The target is the auto-transporter adhesin head GIN domain-containing protein from Collinsella.

Target sequence: MLEGTYAVSAQTPVGSKRGEVTFSHGANGALRAVLNVRGLNIALSSARAEGDFFELSGTISHVLMGKVPFTCTGSVEGDRLIATARSGSVSISLSGMRKELSGRTA

Starting antibody Fv, numbered sequentially along each chain: VH: QVQLQQSGPRLVRPSQTLSLTCAISGDSVSRSKVLWNWIRQSPSRGLEWLGYTLYDGSWKNDYAVSVKSRITVNPDTSRNQFTLQLNSVTPEDTALYYCARMTRNGSGEYWGQGTLVTVSS VL: QSALTQPASVSGSPGQSITISCTGTSSPDVDLDYVSWYQQHPDKAPKVLLYYGGKRPSGVSSRFSGSKSGNTASLTISGLQAEDQADYHCSSVSLFEPLVFGGGTKLTVL

In silico complex, binder last:
Amino acid sequence: MLEGTYAVSAQTPVGSKRGEVTFSHGANGALRAVLNVRGLNIALSSARAEGDFFELSGTISHVLMGKVPFTCTGSVEGDRLIATARSGSVSISLSGMRKELSGRTA
Amino acid sequence: QVQLQQSGPRLVRPSQTLSLTCAISGDSVSRSKVLWNWIRQSPSRGLEWLGYTLYDGSWKNDYAVSVKSRITVNPDTSRNQFTLQLNSVTPEDTALYYCARMTRNGSGEYWGQGTLVTVSS
Amino acid sequence: QSALTQPASVSGSPGQSITISCTGTSSPDVDLDYVSWYQQHPDKAPKVLLYYGGKRPSGVSSRFSGSKSGNTASLTISGLQAEDQADYHCSSVSLFEPLVFGGGTKLTVL
């Protein structure tokens, strides 16, 4: 079950970066996602899921690199989220845990 | 011609605050989308980015994780300069400190002359 | 320690070409399209030689060139001269910091 809010972190050479991802469904049943990572300006352009797997696409507005396109693929197992974000030659692993269970339906 | 002129004390005692100033000529600290950086250099760690101030509709800052709890970088538009404040210094903060101007396209990068700061009792 | 890896030292004789590497293998958030190169003589501030992969500022000799292959950027100095003896630094941009540096390379001209 993907729906819910997850506290995530990325391990970088300069330390851990914290964030959140929220999965929900719109009125027409389409997957919606909101991704926030401290220190990044992210705009998602698509979100889709297949079972417990998800794929997000969007751009990062970076102070020097400008608009940087990225993809993020991952999965949820129970309360645990794992994912990989990729942009050009850059690849970042993310991991996280579900924060709280509210508004969730099965 | 953009020029960056640094000033500040060369000796600071442990636990005190290190304060440096970078005066700008040939540009404005409030020029949109220009990063005004502090960088330091030591034999043990080499060159190390510390942080910046940036005007992009509002003032924005970012700091290196290693110093984030102790650092502030502030613009001063009336004097056309920006400052570094590093709190609670230890001998490991002994370094040659530089200010630097950077932009997205990578051109127009200018560095100050450097200020060697020693942290010693 | 460093987000980018450089050899600690390289050496060459006058007239030779030498290459200094800058590798981001241990720094997956670093984009080598944004590599810049700096020359630093003793007691001087770093001077930008090349920016963003190999663009050359006005006044920098064409003896300095940059390239990238895989996860390694390279600075090549052709026609080595005595005054090229200096420290050389690479930098790049990461997703989380606007500026990350290599450990530096000391070039000795024999």
């Amino acid at each position: 079950m993907l729906e819910g809010t997850y506290a995530v972190s990325a391990q970088t050479p300069v330390g851990s970066k914290r964030g959140e991802v929220t999965f929900s469904h719109g009125a027409n049943g389409a997957l919606r996602a909101v991704l926030n990572v401290r220190g990044l300006n992210i705009a998602l352009s698509s979100a889709r899921a297949e079972g417990d797997f998800f794929e997000l696409s969007g751009t990062i507005s970076h102070v020097l690199m400008g608009k940087v396109p990225f993809t993020c693929t991952g999965s949820v197992e129970g309360d645990r989220l794992i994912a990989t974000a990729r942009s050009g030659s850059v690849s970042i692993s993310l991991s996280g845990m579900r924060k709280e269970l509210s508004g969730r339906t099965a | 011609q953009v020029q960056l002129q640094q000033s500040g004390p060369r000796l600071v005692r442990p636990s005190q605050t290190l304060s440096l100033t970078c005066a700008i000529s040939g540009d404005s600290v409030s020029r949109s989308k220009v990063l005004w950086n502090w960088i330091r250099q030591s034999p043990s760690r080499g060159l190390e980015w510390l942080g910046y101030t940036l005007y992009d509709g509002s003032w924005k800052n970012d700091y290196a994780v290693s110093v984030k709890s102790r650092i502030t970088v502030n613009p001063d538009t009336s004097r056309n300069q920006f400052t570094l404040q590093l709190n609670s210094v230890t001998p490991e903060d002994t370094a040659l400190y530089y200010c630097a101007r950077m932009t997205r396209n990578g051109s127009g990068e200018y560095w100050g002359q450097g200020t060697l700061v020693t942290v010693s009792s | 320690q460093s987000a980018l890896t450089q050899p600690a030292s390289v050496s060459g004789s006058p007239g030779q070409s030498i290459t200094i590497s800058c590798t981001g293998t241990s720094s997956p958030d670093v984009d080598l399209d944004y590599v810049s190169w700096y020359q630093q003589h003793p007691d001087k501030a770093p001077k930008v030689l090349l920016y963003y992969g190999g663009k050359r500022p006005s006044g920098v000799s064409s003896r300095f060139s940059g390239s990238k292959s895989g996860n390694t950027a390279s600075l090549t100095i052709s026609g080595l001269q005595a005054e090229d003896q200096a420290d050389y630094h690479c930098s790049s941009v990461s997703l989380f910091e606007p500026l990350v540096f290599g450990g530096g390379t000391k070039l000795t001209v024999l």

Nothing here is measured in the lab: the structures and the effects on binding are all computed predictions.

## Light V30I

With light V30I, predicted binding is essentially unchanged. Light Val30, in CDR-L1, only grazes target Val90, and isoleucine finds no consistent partner on the target. The extra carbon seems to have nothing to fill, so the starting design stays.

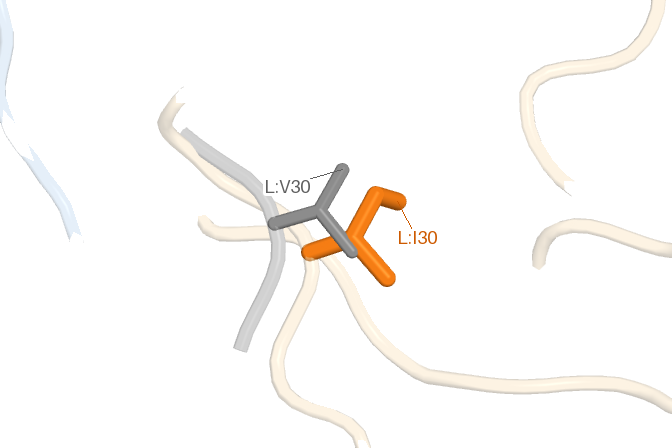
Light V30I, with the old side chain in gray and the new one in orange; target residues, blue in the close-ups, are too distant to appear here. Here and below, any dashes link polar atoms that lie close in one sampled model; the text goes by what most predictions agree on, which may be fewer bonds.

## Light Y34A

Predicted binding is weaker for light Y34A, and the mutation is dropped. Light Tyr34, also in CDR-L1, rests against target Met65, a favorable pairing of an aromatic ring with a sulfur-containing side chain. The alanine mutant cannot be placed reliably on the target, but a methyl group is probably too short to replace that contact.

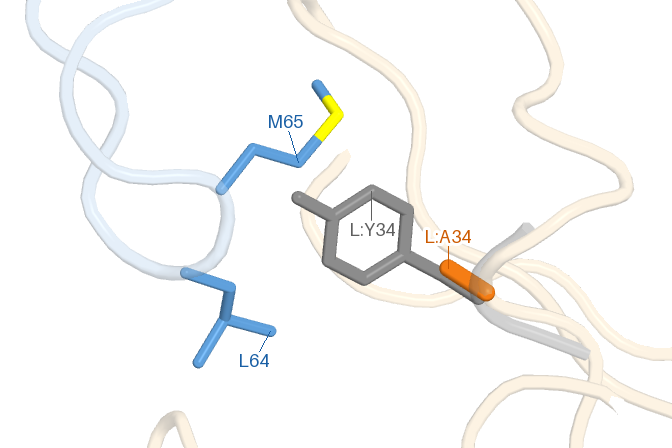
Light Y34A overlaid on the earlier design's pose, with target Leu64 and Met65.

## Light S27F

Light S27F makes no real difference to predicted binding. Light Ser27 in CDR-L1 just reaches target Pro13, whereas phenylalanine lies against it. Aromatic rings often pair well with proline, yet this added contact brings no evident benefit, and serine is retained.

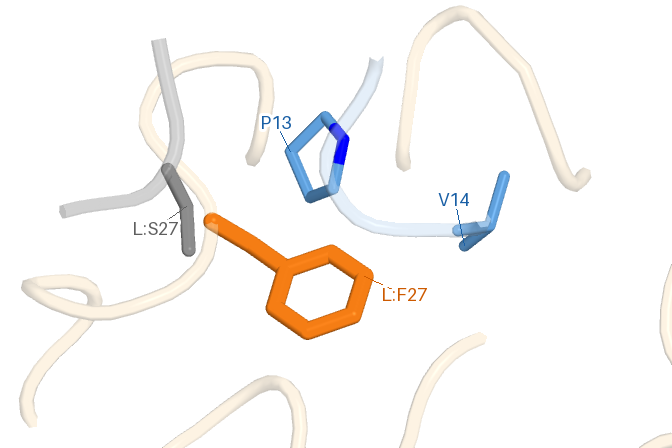
Light S27F beside target Pro13 and Val14.

## Heavy Y52F

The heavy Y52F mutant is predicted to bind more weakly, so tyrosine stays. Either ring at this CDR-H2 position sits against target Val63. Elsewhere, heavy Lys68 is no longer near target Arg38, which should if anything relieve repulsion. The tyrosine hydroxyl appears to matter, but the contacts do not show why.

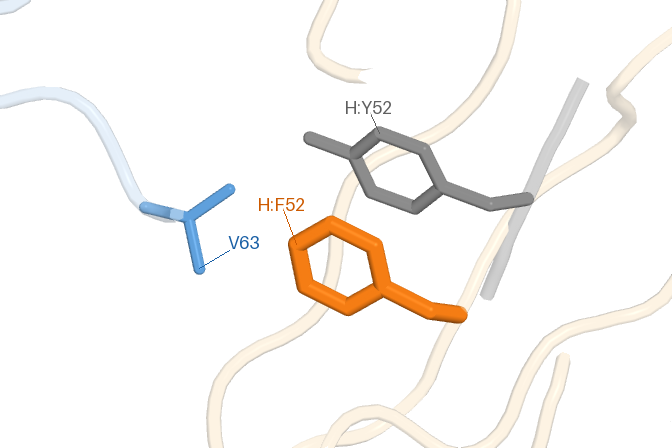
Heavy Y52F next to target Val63.

## Heavy L54A

Heavy L54A weakens predicted binding and is not kept. Leucine here in CDR-H2 makes only marginal contact with target Val63, and the mutant gives no dependable model of the complex. Its bulk may support the loop or the edge of the interface, though so faint a contact hardly explains the loss.

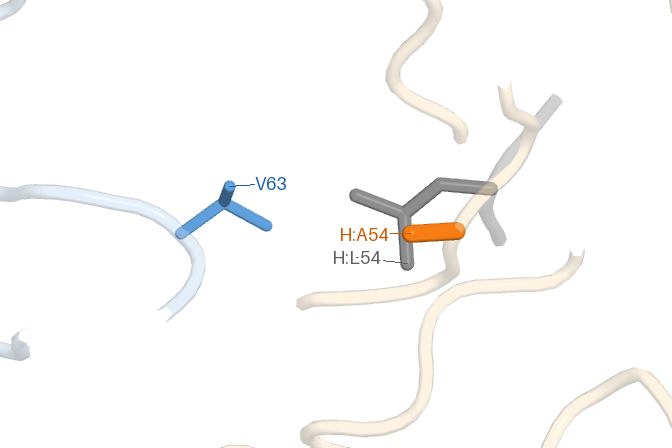
Heavy L54A with target Val63.

## Heavy R104K

Predicted binding holds steady with heavy R104K. In CDR-H3, heavy Arg104 leans on target Leu64, and lysine does the same, plausibly because it also has a long, flexible stem with a positive tip. Light Asp29 gains contact with target Val90 and light Leu95 with target Met65, while light Pro98 leaves target Leu64. With no net gain, arginine remains.

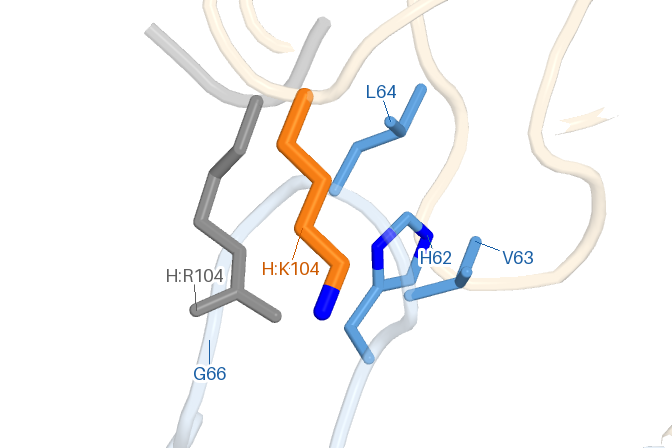
Heavy R104K among target His62, Val63, Leu64 and Gly66.

## Heavy R104F

Heavy R104F gives weaker predicted binding and is set aside. The ring touches target Val63 as well as Leu64. Light Asp29, Leu95 and Phe96 pick up target Val90, Val68 and Pro13, respectively, and light Pro98 loses target Leu64. These mostly added contacts do not account for the result. Since lysine is tolerated, the position may prefer a flexible, positively charged side chain.

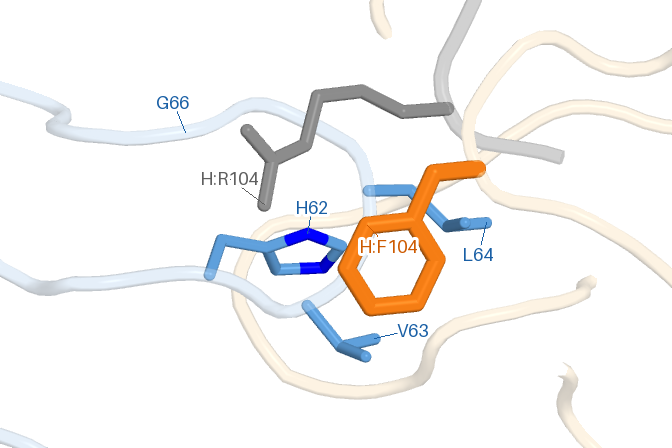
Heavy R104F with target His62, Val63, Leu64 and Gly66.

## Light Y34M

The light Y34M mutant is predicted to bind about as well as the best design so far, which is still the starting one. Where tyrosine meets target Met65, methionine meets the neighboring Leu64. Light Leu95 also gains target Val68, and light Phe96 gains target Pro13. Unlike alanine, methionine seems long enough to reach this hydrophobic patch, but it is not adopted.

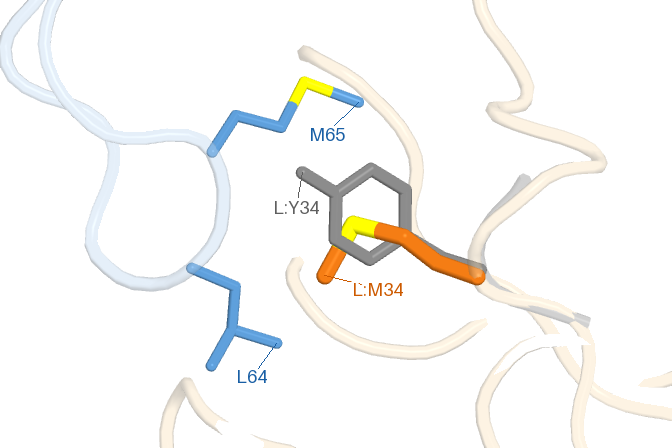
Light Y34M near target Leu64 and Met65, with the old binder overlaid on the new pose.

## Light F96E

Predicted binding is far weaker with light F96E, which is discarded. Light Phe96 in CDR-L3 nestles among target Thr12, Lys17, Leu40 and Ile92. No trustworthy arrangement emerges for the glutamate mutant. The likely cost is losing a large ring and putting a charge into a largely nonpolar site, which nearby target Lys17 apparently cannot offset.

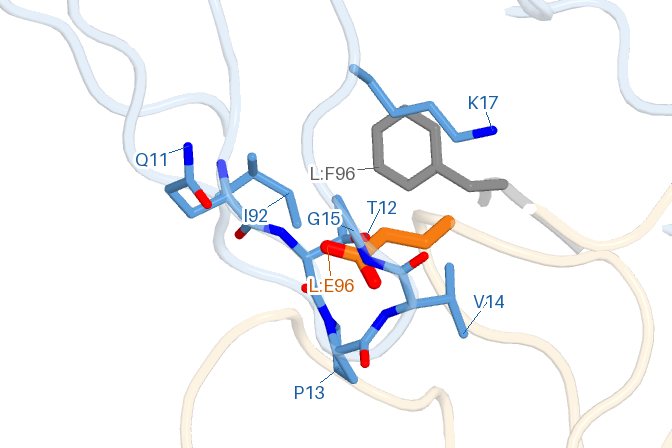
Light F96E overlaid on the earlier design's pose, with target residues including Thr12, Pro13, Lys17 and Ile92.

## Light D31N

Light D31N strengthens predicted binding, and this mutant becomes the best design so far. Both aspartate and asparagine at this CDR-L1 position contact target Met65. Light Asp29 gains target Val90, light Phe96 gains target Val14, and heavy Lys68 is no longer close to the like charge of target Arg38.

Asparagine keeps roughly the same shape without the charge, so it is probably cheaper to strip of water beside a methionine. The shifts elsewhere may contribute too.

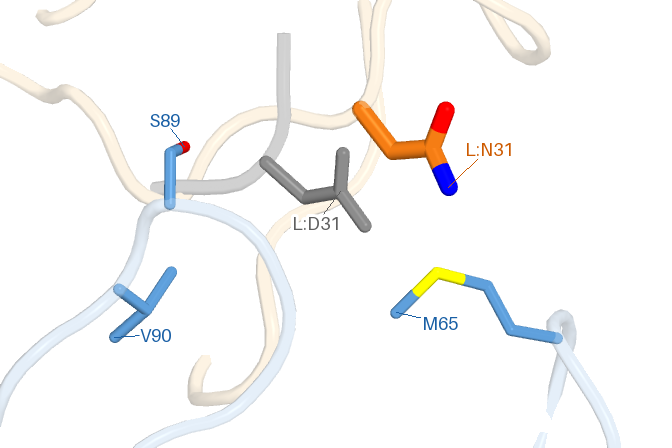
Light D31N with target Met65, Ser89 and Val90.

## Light Y34L

Added to the D31N design, light Y34L makes predicted binding weaker. Tyrosine's contact with target Met65 dwindles to a glancing one with leucine, although light Ser27 now meets target Pro13. Taken with the alanine and methionine mutants, this suggests that the position needs reach as well as hydrophobicity, which the shorter, branched leucine supplies poorly. Tyrosine is kept.

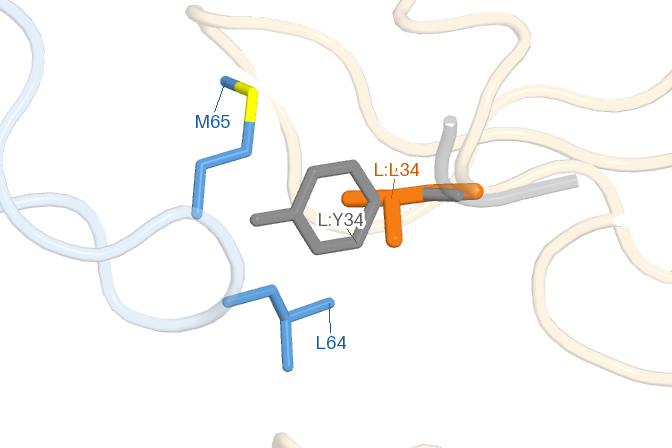
Light Y34L beside target Leu64 and Met65.

## Light F96W

Light F96W leaves predicted binding about where it is. In the best design so far, light Phe96 contacts target Thr12, Pro13, Val14, Leu40 and Ile92. Tryptophan trades target Pro13 and Ile92 for Lys17 and Val37 and keeps the rest. The site seems to accept either large aromatic residue without rewarding the extra size, so phenylalanine stays.

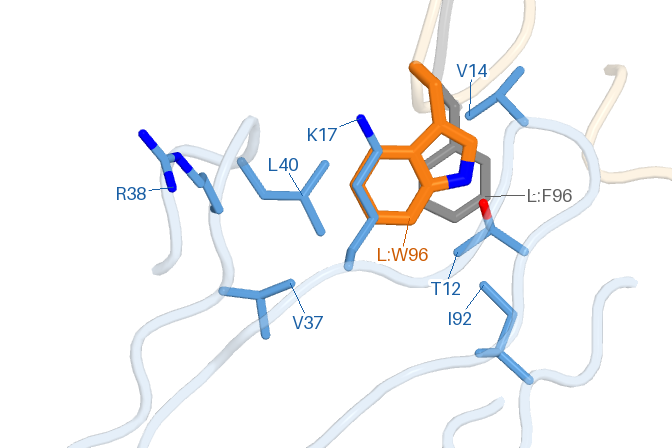
Light F96W amid target Thr12, Val14, Lys17, Val37, Arg38, Leu40 and Ile92.

## Light L95H

There is no appreciable change in predicted binding for light L95H. Light Leu95 in CDR-L3 loosely borders target Leu40, His62, Met65, Val68 and Val90. Histidine settles against target Ser87 and Val90 and hydrogen bonds to the serine, but light Asp29 loses target Val90 and light Phe96 loses target Leu40. The gains and losses may cancel, and leucine is retained.

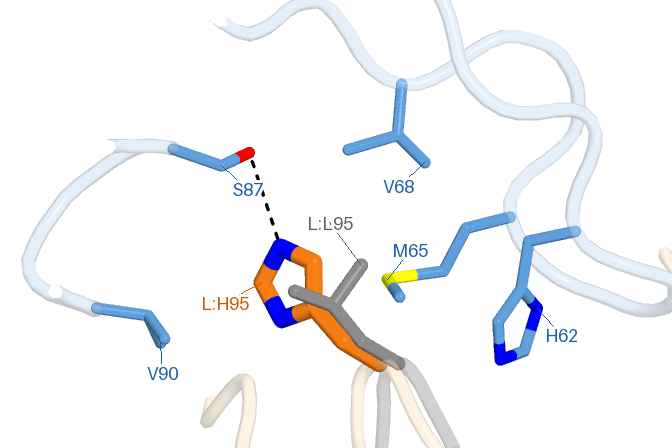
Light L95H with target His62, Met65, Val68, Ser87 and Val90.

## Light P98D

Predicted binding is far stronger with light P98D, which joins D31N in the best design so far. Proline in this CDR-L3 position rests on target Leu64, whereas aspartate forms a salt bridge with target Lys17.

The surrounding interface shifts as well. Heavy Leu54 closes on target Val63, heavy Lys60 hydrogen bonds to the backbone of target Gly39, and light Phe96 exchanges target Val14 for Val37. Heavy Arg104 loses a hydrogen bond to the backbone of target Val63, and light Asp29 leaves target Pro13. The charge pair is the most direct explanation, although removing proline's backbone constraint may also let the loop seat differently.

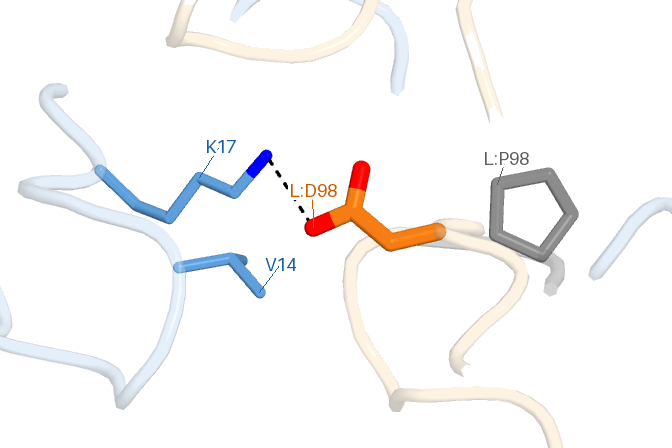
Light P98D near target Val14 and Lys17, with the old binder overlaid on the new pose.

## Heavy K60Y

The heavy K60Y mutant has much weaker predicted binding and goes no further. Heavy Lys60 in CDR-H2 lies against target Gly39 and hydrogen bonds to its backbone. A rigid ring may be unable to approach as the slender lysine does, but the mutant's placement is too uncertain to confirm that.

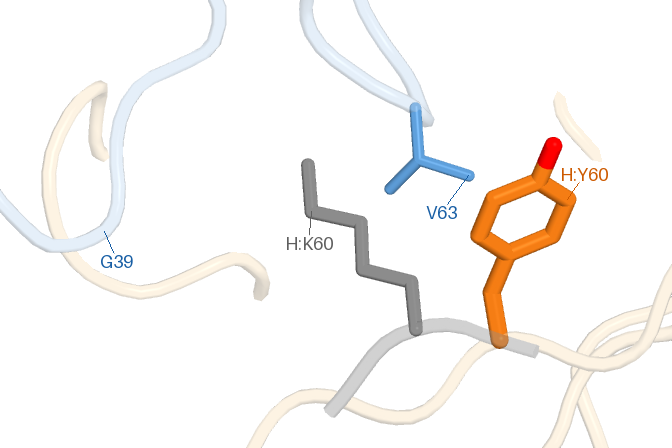
Heavy K60Y with target Gly39 and Val63.

## Light E97Y

With light E97Y, predicted binding is stronger, and the mutation is carried forward alongside D31N and P98D. By this stage, light Glu97 in CDR-L3 contacts target Leu40, His62 and Val63 and hydrogen bonds to the backbone of that valine. Tyrosine preserves all of this, and a neutral ring with a polar tip probably suits these largely nonpolar neighbors better than a carboxylate.

Elsewhere, heavy Asp62 meets target Arg38, while light Leu95 gains target Ile60 and a hydrogen bond from its own backbone to target His62. Heavy Leu35 loses target Val63, light Val93 loses target Met65, and the hydrogen bond from heavy Lys60 to target Gly39 disappears, so that bond looks dispensable here.

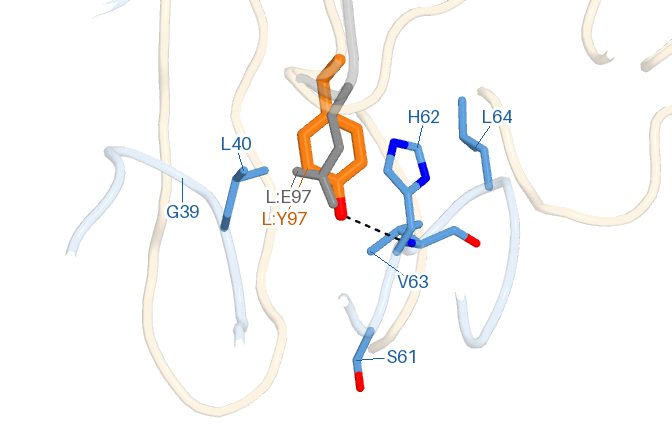
Light E97Y among target Gly39, Leu40, Ser61, His62, Val63 and Leu64.

## Light V100A

Light V100A is roughly neutral for predicted binding. Valine at the end of CDR-L3 sits against target Val14, which alanine only brushes. That contact appears to contribute little, but trimming it gains nothing, so valine stays.

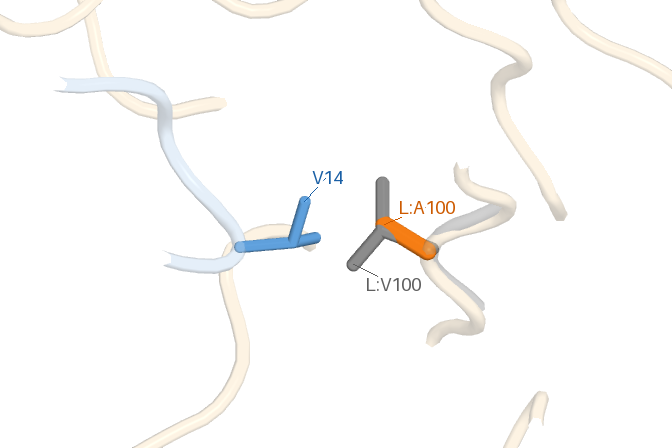
Light V100A next to target Val14.

## What the predictions favor

The best design overall carries light D31N, E97Y and P98D, and its predicted binding is far stronger than that of the starting design.

Final sequence: VH: QVQLQQSGPRLVRPSQTLSLTCAISGDSVSRSKVLWNWIRQSPSRGLEWLGYTLYDGSWKNDYAVSVKSRITVNPDTSRNQFTLQLNSVTPEDTALYYCARMTRNGSGEYWGQGTLVTVSS VL: QSALTQPASVSGSPGQSITISCTGTSSPDVNLDYVSWYQQHPDKAPKVLLYYGGKRPSGVSSRFSGSKSGNTASLTISGLQAEDQADYHCSSVSLFYDLVFGGGTKLTVL

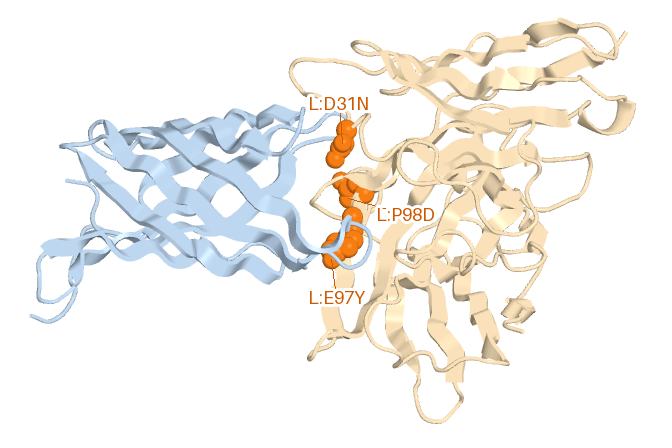
The whole final complex, with the target in pale blue, the binder in pale orange and the side chains that differ from the start as orange spheres.

The final interface is modelled with confidence and centers on CDR-L3. The predictions favor a large aromatic residue at light 96, against target Thr12, Lys17, Val37 and Leu40. They prefer tyrosine at light 97, beside target Leu40, His62 and Val63, and aspartate at light 98, paired with target Lys17. In CDR-L1 they favor neutral asparagine at light 31, now against target Val90, and a side chain with reach at light 34, either tyrosine or methionine, for target Leu64 or Met65.

On the heavy chain, they favor keeping Tyr52, Leu54 and Lys60, with arginine or lysine at 104 against target Leu64. Heavy Asn61 hydrogen bonds to target Arg38, and heavy Asp62 forms salt bridges with target Lys17 and Arg38, though no mutant tests either position.

The changes they disfavor most are glutamate at light 96 and tyrosine at heavy 60, followed by phenylalanine at heavy 52 or 104, alanine at heavy 54, and alanine or leucine at light 34. Overall, they favor uncharged side chains where the light chain covers the target's hydrophobic residues, and an acid positioned to pair with target Lys17 without displacing the aromatic residue at light 96.